Scientist: A leucine on a helix of our target, an IraD/Gp25-like domain-containing protein, lies ringed by hydrophobic side chains from a 66-residue, two-helix minibinder.

The target sequence is: MASSTGVNGQTGAPLNDWPHTQQSIRKILKTPKGSRVMRRTFGSNVPDFIDSKMTRRNVLALYSAAATAILEWEPRFRMTAGRVTEADAGGVIALDIFGTYYPRGHRGDYSIAESASVRVIYRGR

The starting binder is: NPHLQALLKKIGKKVRKKLKKLLKKVKEFLKNPDASDEEVEKVEKKVNEEAEEIQEEAVEEEAREQ

Predicted starting complex, target first:
């Protein structure tokens, strides 16, 4: 699982905030909507598309589902691009999420911004 | 400077709103199961371009305000 981890090395922002944001994004994108009893709208439709054939239409749907879910549930990150890579015959799919990290986005403060990326790995499902 | 901070928050909220509108258009397009591969590709390119433009505009606006 490769992803950018040095996005704010010079700013003094706590590094644990970025790792927590990455983990939040992974949780959002791996949790099917409706699968949590206490938060039935939490998650994304991305898991619905991972098992599908990777047609251009399905990739666009996956991008839209990922971007929508991140916009809804993770205010510290804004997705602007994505890439789907199907690795080898092992059934591993990597989703690379590119965008902007806002360390104070959960407070509605977007004054600090940094380019960042997150990789999400799906294994055999 | 609290006035500068309030303006920067407003710019960030504008970006969120523009991205939400863009994704709503994509979702509406995806309701059409009969779209050709060429139409899907055009939408994909337009979405990427608009998302990049939204982010670039916000970065430029933030730089002018600082």
């Amino acid at each position: 699982m490769a992803s950018s981890t040095g996005v704010n090395g010079q700013t003094g922002a706590p590094l644990n905030d970025w790792p927590h944001t990455q983990q939040s994004i992974r949780k959002i994108l791996k949790t099917p909507k409706g699968s949590r009893v206490m938060r039935r709208t939490f998650g994304s439709n991305v898991p619905d598309f991972i098992d599908s054939k990777m047609t251009r239409r399905n990739v666009l749907a996956l991008y839209s589902a990922a971007a929508t879910a991140i916009l809804e549930w993770e205010p510290r990150f804004r997705m602007t691009a994505g890439r789907v890579t199907e690795a080898d015959a092992g059934g591993v799919i990597a989703l690379d999420i590119f965008g902007t990290y806002y360390p104070r986005g959960h407070r509605g403060d977007y004054s600090i911004a940094e380019s960042a990326s997150v990789r999400v790995i799906y294994r055999g499902r | 400077n609290p006035h500068l901070q309030a303006l920067l928050k407003k710019i960030g909220k504008k970006v969120r709103k523009k991205l939400k509108k863009l994704l709503k258009k994509v979702k509406e397009f995806l309701k059409n199961p009969d779209a050709s591969d060429e139409e899907v590709e055009k939408v994909e390119k337009k979405v990427n371009e608009e998302a990049e433009e939204i982010q670039e505009e916000a970065v430029e606006e933030e730089a002018r305000e600082q």

How do they meet?

Colleague: That leucine is target Leu60, and around it sit binder Val26, Phe29, Leu30, Val40 and Val43. The binder continues past target Tyr63 and Leu71 and the strand carrying Thr80, reaching a target loop around Tyr110. All structures and binding outcomes here are computational estimates, and none has been measured.

Scientist: What is the expected binding outcome of G12M, in the first helix?

Colleague: Probably unchanged binding. Binder Gly12 only grazes target Tyr110, whereas methionine rests against both Tyr102 and Tyr110. Binder Leu19 also gains contact with target Leu71, but binder Ala51 leaves target Thr80, so the changes may offset each other. The starting design remains the current lead.

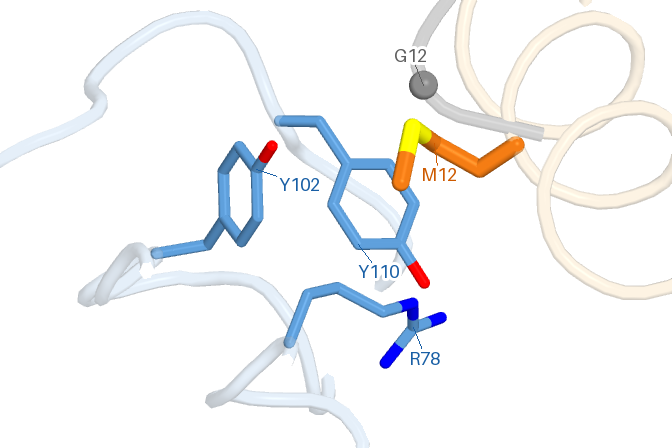
G12M near target Arg78, Tyr102 and Tyr110, with the old side chain gray, the new one orange and target residues blue. Here and below, any dashes link polar atoms that lie close in one sampled model; the discussion ignores those that don't recur across predictions.

Scientist: With N48Y in the second helix, would you call the result a stronger or weaker binder?

Colleague: Much stronger, by prediction. Binder Asn48 hardly reaches target Tyr63 and Thr80, while tyrosine lies against target Ala67, Met79, Thr80 and Ala81. The ring probably fills space between the target's helix and strand, outweighing packing lost at binder Val40 and Gln55. This becomes the current lead.

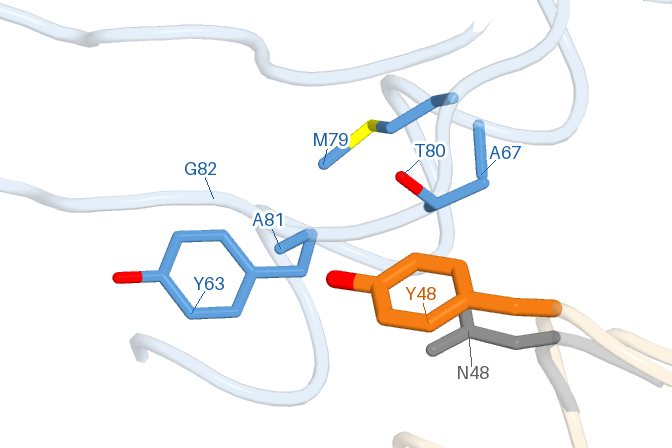
N48Y near target Tyr63, Ala67 and Met79 through Gly82, with the old binder laid onto the new pose.

Scientist: Evaluate the effect of Q55Y, further along that helix, on affinity.

Colleague: Predicted affinity falls sharply. In the current lead, binder Gln55 touches target Leu71 and hydrogen-bonds to target Tyr110. The variant cannot be placed reliably, so it is only an inference that a rigid ring fits poorly where a slim polar chain sits. Gln55 stays.

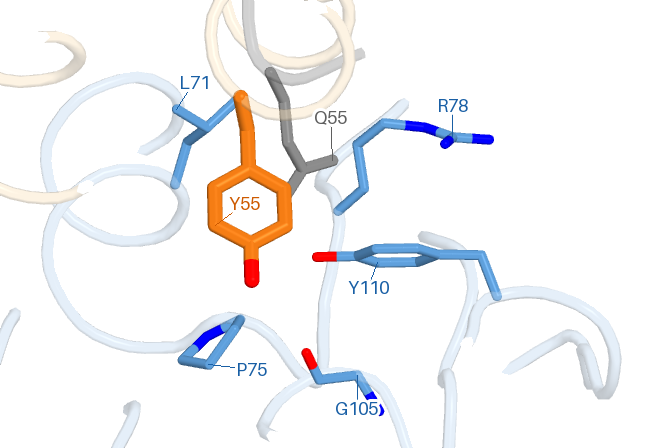
Q55Y laid onto the earlier pose, near target Leu71, Arg78 and Tyr110.

Scientist: Does E62I, near the end of the second helix, make a better or a worse binder?

Colleague: A better one, as modelled. Binder Glu62 has no settled partner, but isoleucine meets target Tyr110 and Ser111, plausibly because a nonpolar chain suits the aromatic ring. Binder Gln55 also gains contact with target Arg78 and a hydrogen bond to the backbone of target Met79. E62I joins N48Y in the current lead.

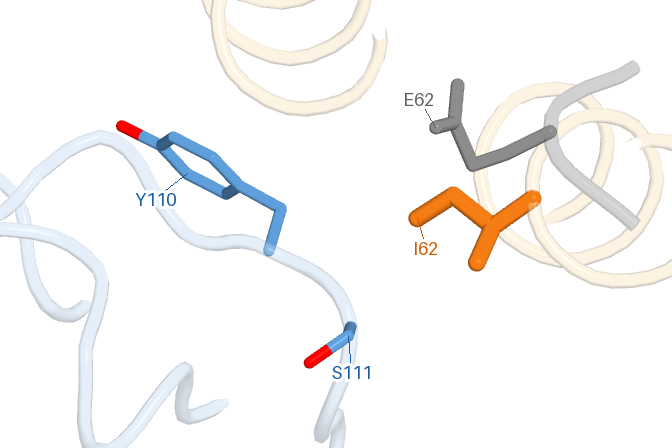
E62I beside target Tyr110 and Ser111, with the old binder laid onto the new pose.

Scientist: With K20L in the first helix, is binding tightened or loosened?

Colleague: Seemingly neither, in the prediction. Binder Lys20 leans on target Leu71, and leucine does the same. Lysine's hydrocarbon stem may already supply what that contact needs, and the edit is left out.

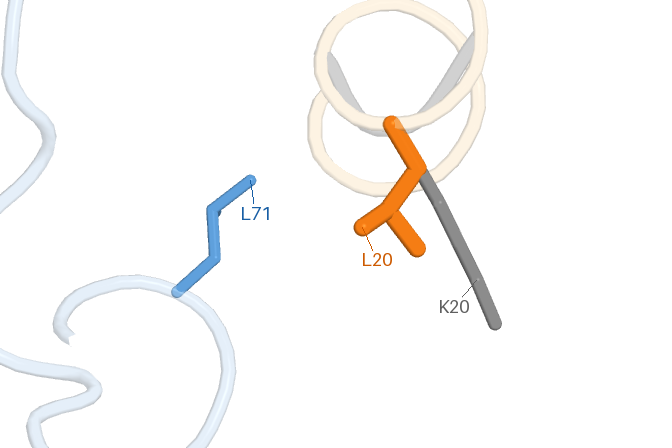
K20L beside target Leu71.

Scientist: What outcome is expected from Y48I?

Colleague: Probably greatly diminished binding. Binder Tyr48 now sits against target Tyr63 and Ala81 and hydrogen-bonds to the backbone of target Gly82. With isoleucine, no dependable binding arrangement emerges. Like asparagine, it lacks tyrosine's reach, ring and hydroxyl, which suggests that hydrophobicity alone is insufficient. Tyr48 stays.

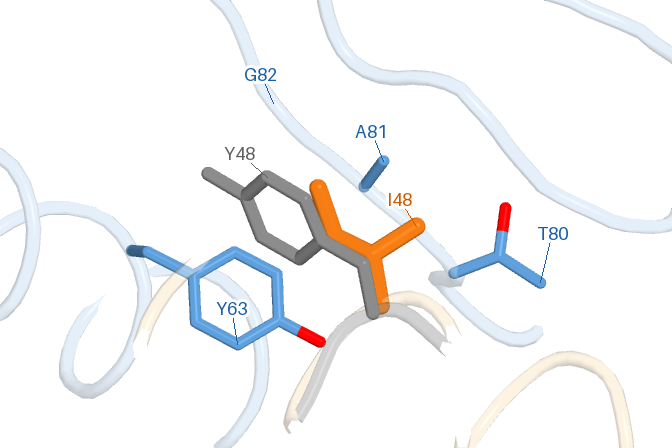
Y48I laid onto the earlier pose, near target Tyr63, Thr80, Ala81 and Gly82.

Scientist: Would V40K, early in the second helix, give a stronger or weaker binder?

Colleague: A far weaker one is predicted. Binder Val40 nestles against target Arg56, Arg57 and Leu60, and the lysine variant has no trustworthy placement. A longer, positive chain probably sits badly beside two arginines and a leucine. The edit is dropped.

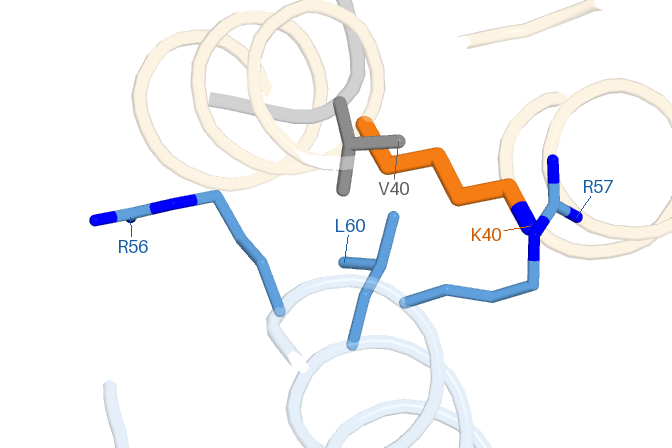
V40K laid onto the earlier pose, near target Arg56, Arg57 and Leu60.

Scientist: How does V26D, in the first helix, affect affinity?

Colleague: Computed affinity decreases steeply. Binder Val26 helps cover target Leu60, and with aspartate the binder's position becomes uncertain. Burying a carboxylate against leucine would strip away its water without offering a polar partner, a likely reason for the loss. Val26 stays.

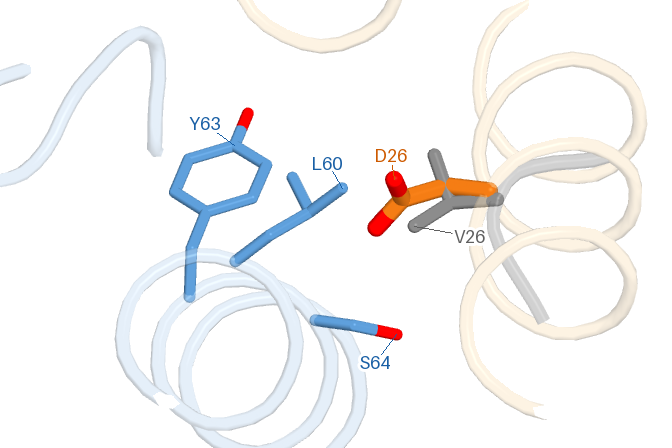
V26D laid onto the earlier pose, near target Leu60, Tyr63 and Ser64.

Scientist: Is the binder better or worse with E44Y, in the second helix?

Colleague: Much worse, by prediction. Binder Glu44 touches target Leu60 and forms a salt bridge with target Arg56. Tyrosine keeps the first contact, reaches target Tyr63 and bonds to the backbone of target Gly82, but binder Tyr48 loses those same two partners. Binder Lys27 also loses its hydrogen bond to target Thr68. The tyrosines appear to compete for one site, and new links from binder Glu41 to target Arg56 and binder Tyr48 to target Thr80 seem not to compensate. Glu44 stays.

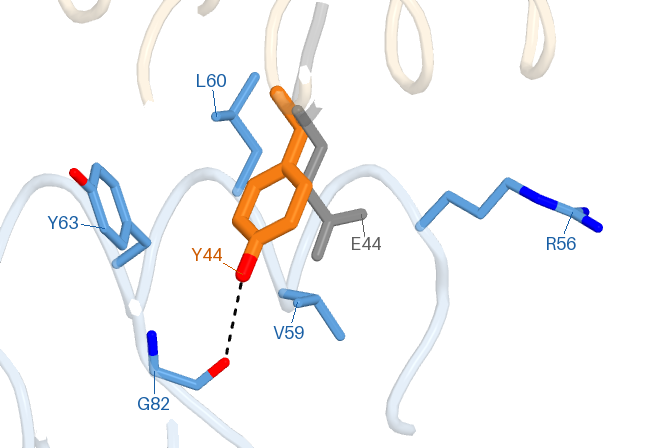
E44Y among target Arg56, Leu60, Tyr63 and Gly82.

Scientist: Does R16F, in the first helix, tighten or loosen binding?

Colleague: Neither, by the look of the model. Binder Arg16 rests on target Leu71 and hydrogen-bonds to its backbone, but lies near the like charge of target Arg78. Phenylalanine keeps only the packing, so losing the bond may balance relieving the repulsion. The current lead stands.

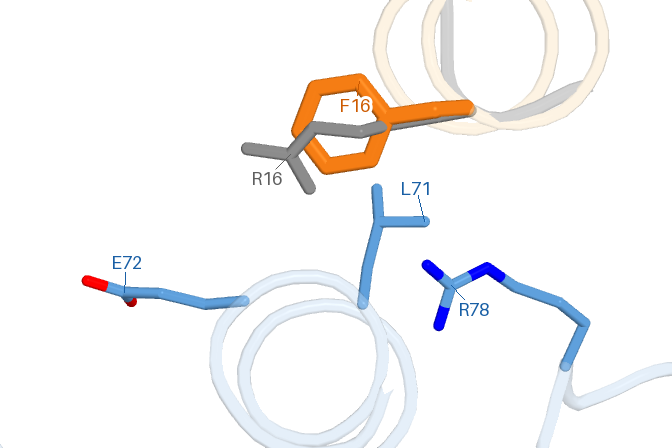
R16F near target Leu71, Glu72 and Arg78.

Scientist: What is the expected outcome of I62F?

Colleague: Probably diminished binding. Binder Ile62 contacts target Tyr110 and Ser111, while phenylalanine meets target Gly108 instead. Binder Leu19, Lys27 and Ala51 lose their respective links to target Arg78, Thr68 and Thr80, suggesting that the larger ring shifts the whole binder. Ile62 stays.

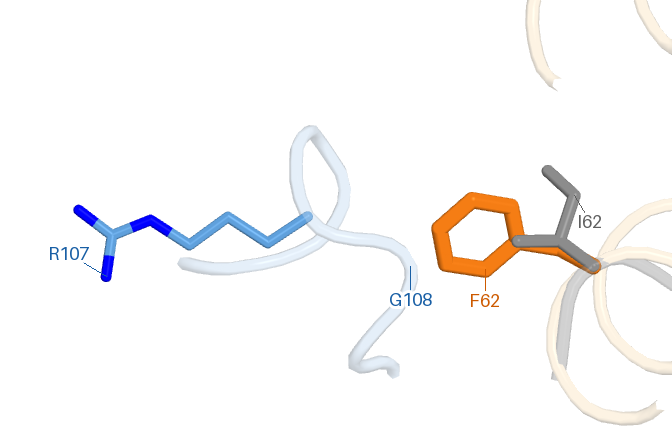
I62F near target Arg107 and Gly108, with the old binder laid onto the new pose.

Scientist: Would E52Y, midway along the second helix, make it stronger or weaker?

Colleague: Neither; predicted binding is comparable. Binder Glu52 merely brushes target Thr80, as does tyrosine, so the ring apparently finds little to cover. A salt bridge appears between binder Glu41 and target Arg56 without evident benefit. The edit is not kept.

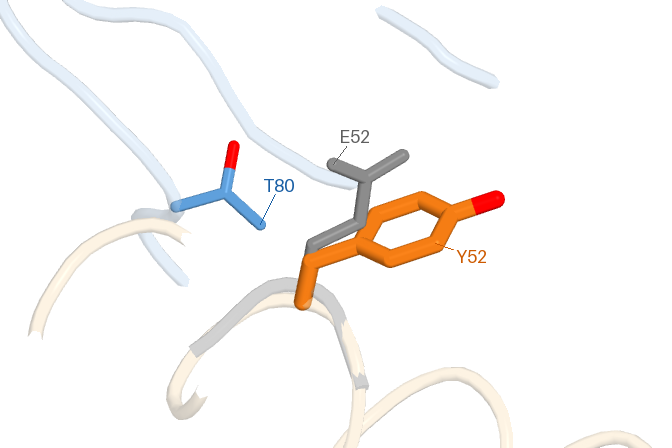
E52Y beside target Thr80.

Scientist: Evaluate the effect of K9Q, early in the first helix.

Colleague: There is no discernible effect on computed affinity. Binder Lys9 skims target Gly108, and glutamine skims target Arg107 and Gly108. Such glancing contact probably makes the charge unimportant. The current lead is unchanged.

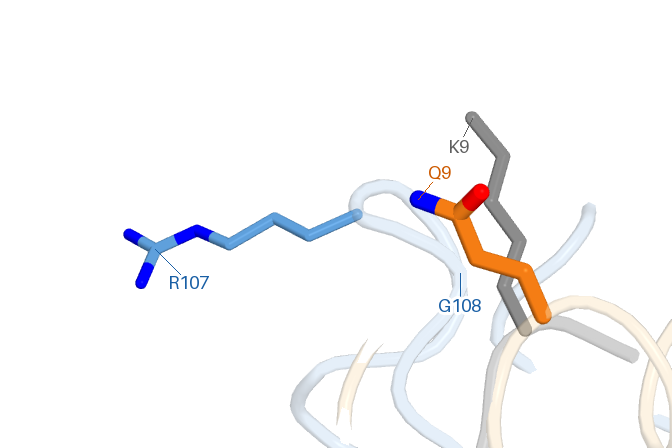
K9Q near target Arg107 and Gly108.

Scientist: Does L30D, at the end of the first helix, make a better or worse binder?

Colleague: A much worse one, as predicted. Binder Leu30 covers target Leu60 and Ala61, and its backbone hydrogen-bonds to target Arg57. The variant yields no reliable complex. Even with an arginine nearby, a short charged chain seems a poor substitute for nonpolar cover. Leu30 stays.

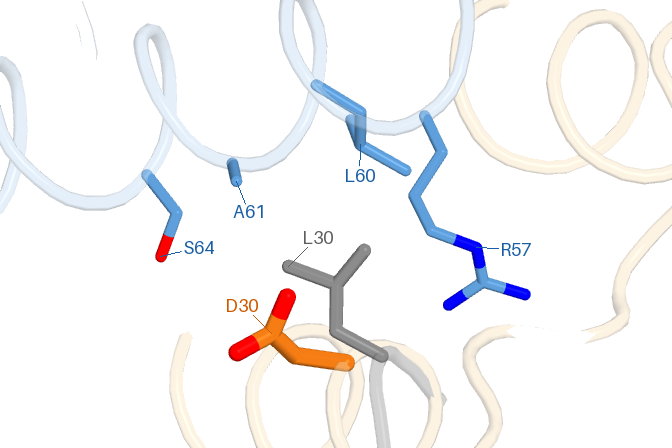
L30D laid onto the earlier pose, near target Arg57, Leu60 and Ala61.

Scientist: With V40Q, is binding tightened or loosened?

Colleague: Greatly loosened, in the model. Glutamine retains valine's contacts with target Arg56 and Arg57 but loses target Leu60, as does binder Val43. Hydrogen bonds from binder Lys27 and Gln55 also disappear. Since neutral glutamine and charged lysine both fare badly, the likely need is a compact nonpolar chain. Val40 stays.

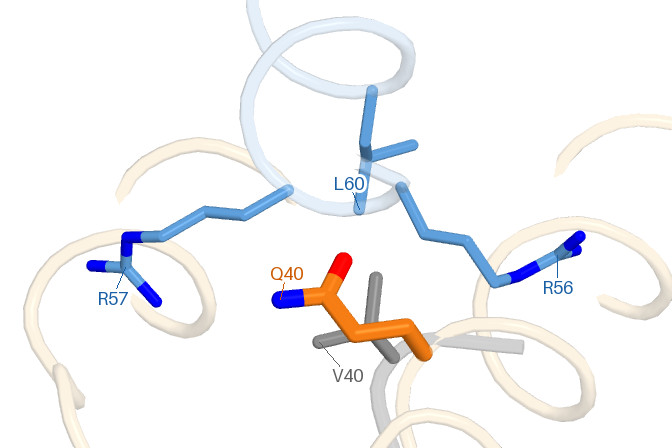
V40Q beside target Arg56, Arg57 and Leu60.

Scientist: What is expected of G12M on the current lead, which carries N48Y and E62I?

Colleague: Probably improved binding. Methionine again replaces glycine's faint contact with packing against target Tyr102 and Tyr110. This time binder Leu8 gains target Tyr110, binder Lys9 gains target Gly108, and binder Glu41 forms a salt bridge with target Arg56, although binder Ile62 eases off the loop. The value of methionine's flexible, nonpolar chain seems to depend on the surrounding design. G12M enters the current lead.

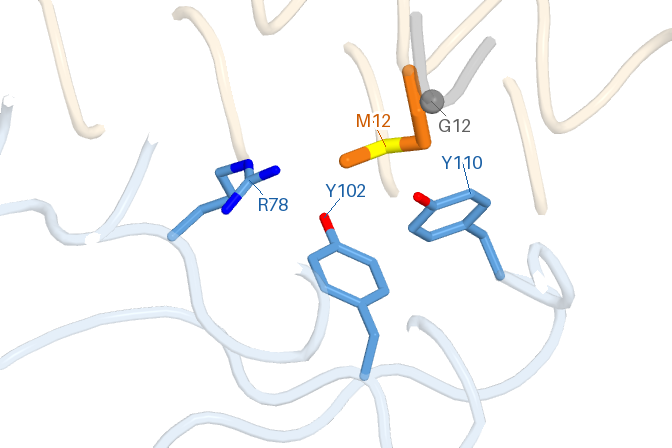
G12M near target Arg78, Tyr102 and Tyr110.

Scientist: Would Q5E, near the start of the first helix, give a stronger or weaker binder?

Colleague: Neither; the prediction is comparable. Binder Gln5 touches target Asp109, and glutamate puts a like charge beside it. Water may screen the repulsion, but the contacts do not explain the tolerance. Gln5 stays.

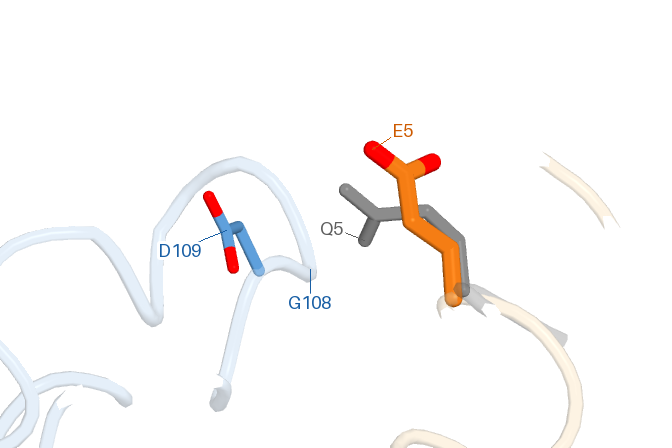
Q5E near target Gly108 and Asp109.

Scientist: How does K20L affect affinity now that binder Met12 is present?

Colleague: Modelled affinity is again about the same. Binder Lys20 now only grazes target Leu71, and leucine makes fuller contact, while binder Glu44 parts from target Leu60. That may be an even trade, and the edit is left out.

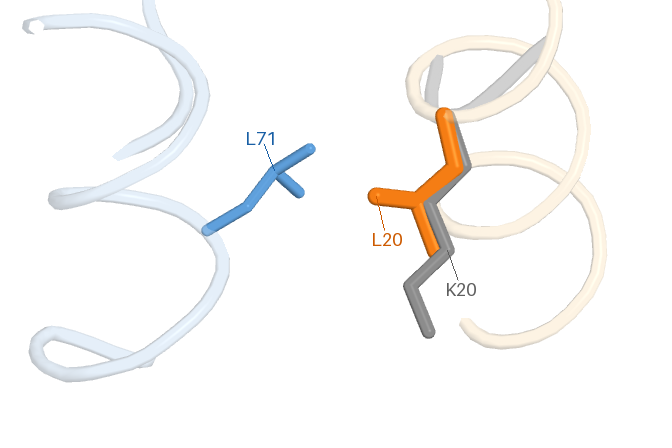
K20L next to target Leu71.

Scientist: Does I62W turn this into a better or a worse binder?

Colleague: A far worse one, by prediction. Binder Ile62 now lightly touches target Tyr102, Tyr110 and Ser111. Tryptophan finds no lasting contact, and binder Gln66 loses both its packing on target Ser111 and its hydrogen bond to that residue's backbone. As with phenylalanine, the ring may be too bulky here. Ile62 stays.

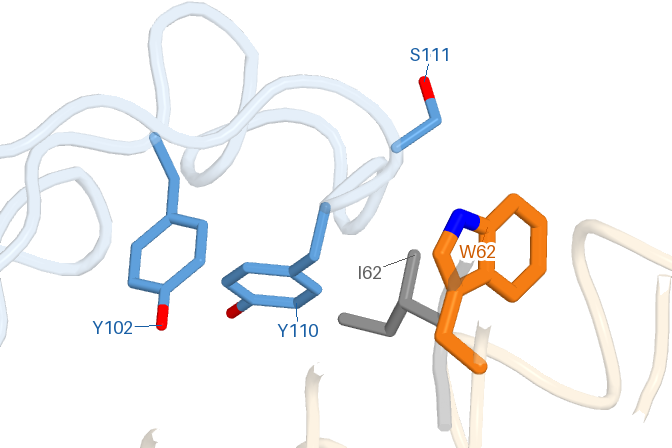
I62W near target Tyr102, Tyr110 and Ser111.

Scientist: Which design is best overall?

Colleague: The one carrying G12M, N48Y and E62I, which has a confidently modelled interface and is predicted to bind far better than the start.

Its sequence is: NPHLQALLKKIMKKVRKKLKKLLKKVKEFLKNPDASDEEVEKVEKKVYEEAEEIQEEAVEEIAREQ

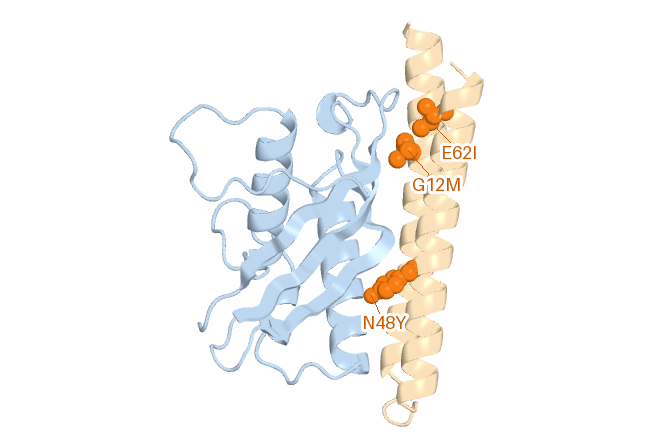
The whole final complex, with the target pale blue, the binder pale orange and side chains that differ from the start as orange spheres.

Scientist: What does this target want from a binder?

Colleague: The predictions favor nonpolar cover for target Leu60, supplied by binder Val26, Leu30 and Val40, with Phe29 and Val43 alongside. They favor tyrosine at binder position 48, reaching target Tyr63 and the Gly82 backbone, and a slim polar glutamine at 55, bonding to the target's strands. Near the target's Tyr110 loop, they prefer isoleucine at binder position 62 and, with Tyr48 and Ile62 present, methionine at 12.

Binder positions 5, 9, 16, 20 and 52 tolerate the edits tried, without gain. The predictions argue against charged or polar replacements at binder positions 26, 30 and 40, a competing tyrosine at 44, and bulky aromatic rings at 55 or 62.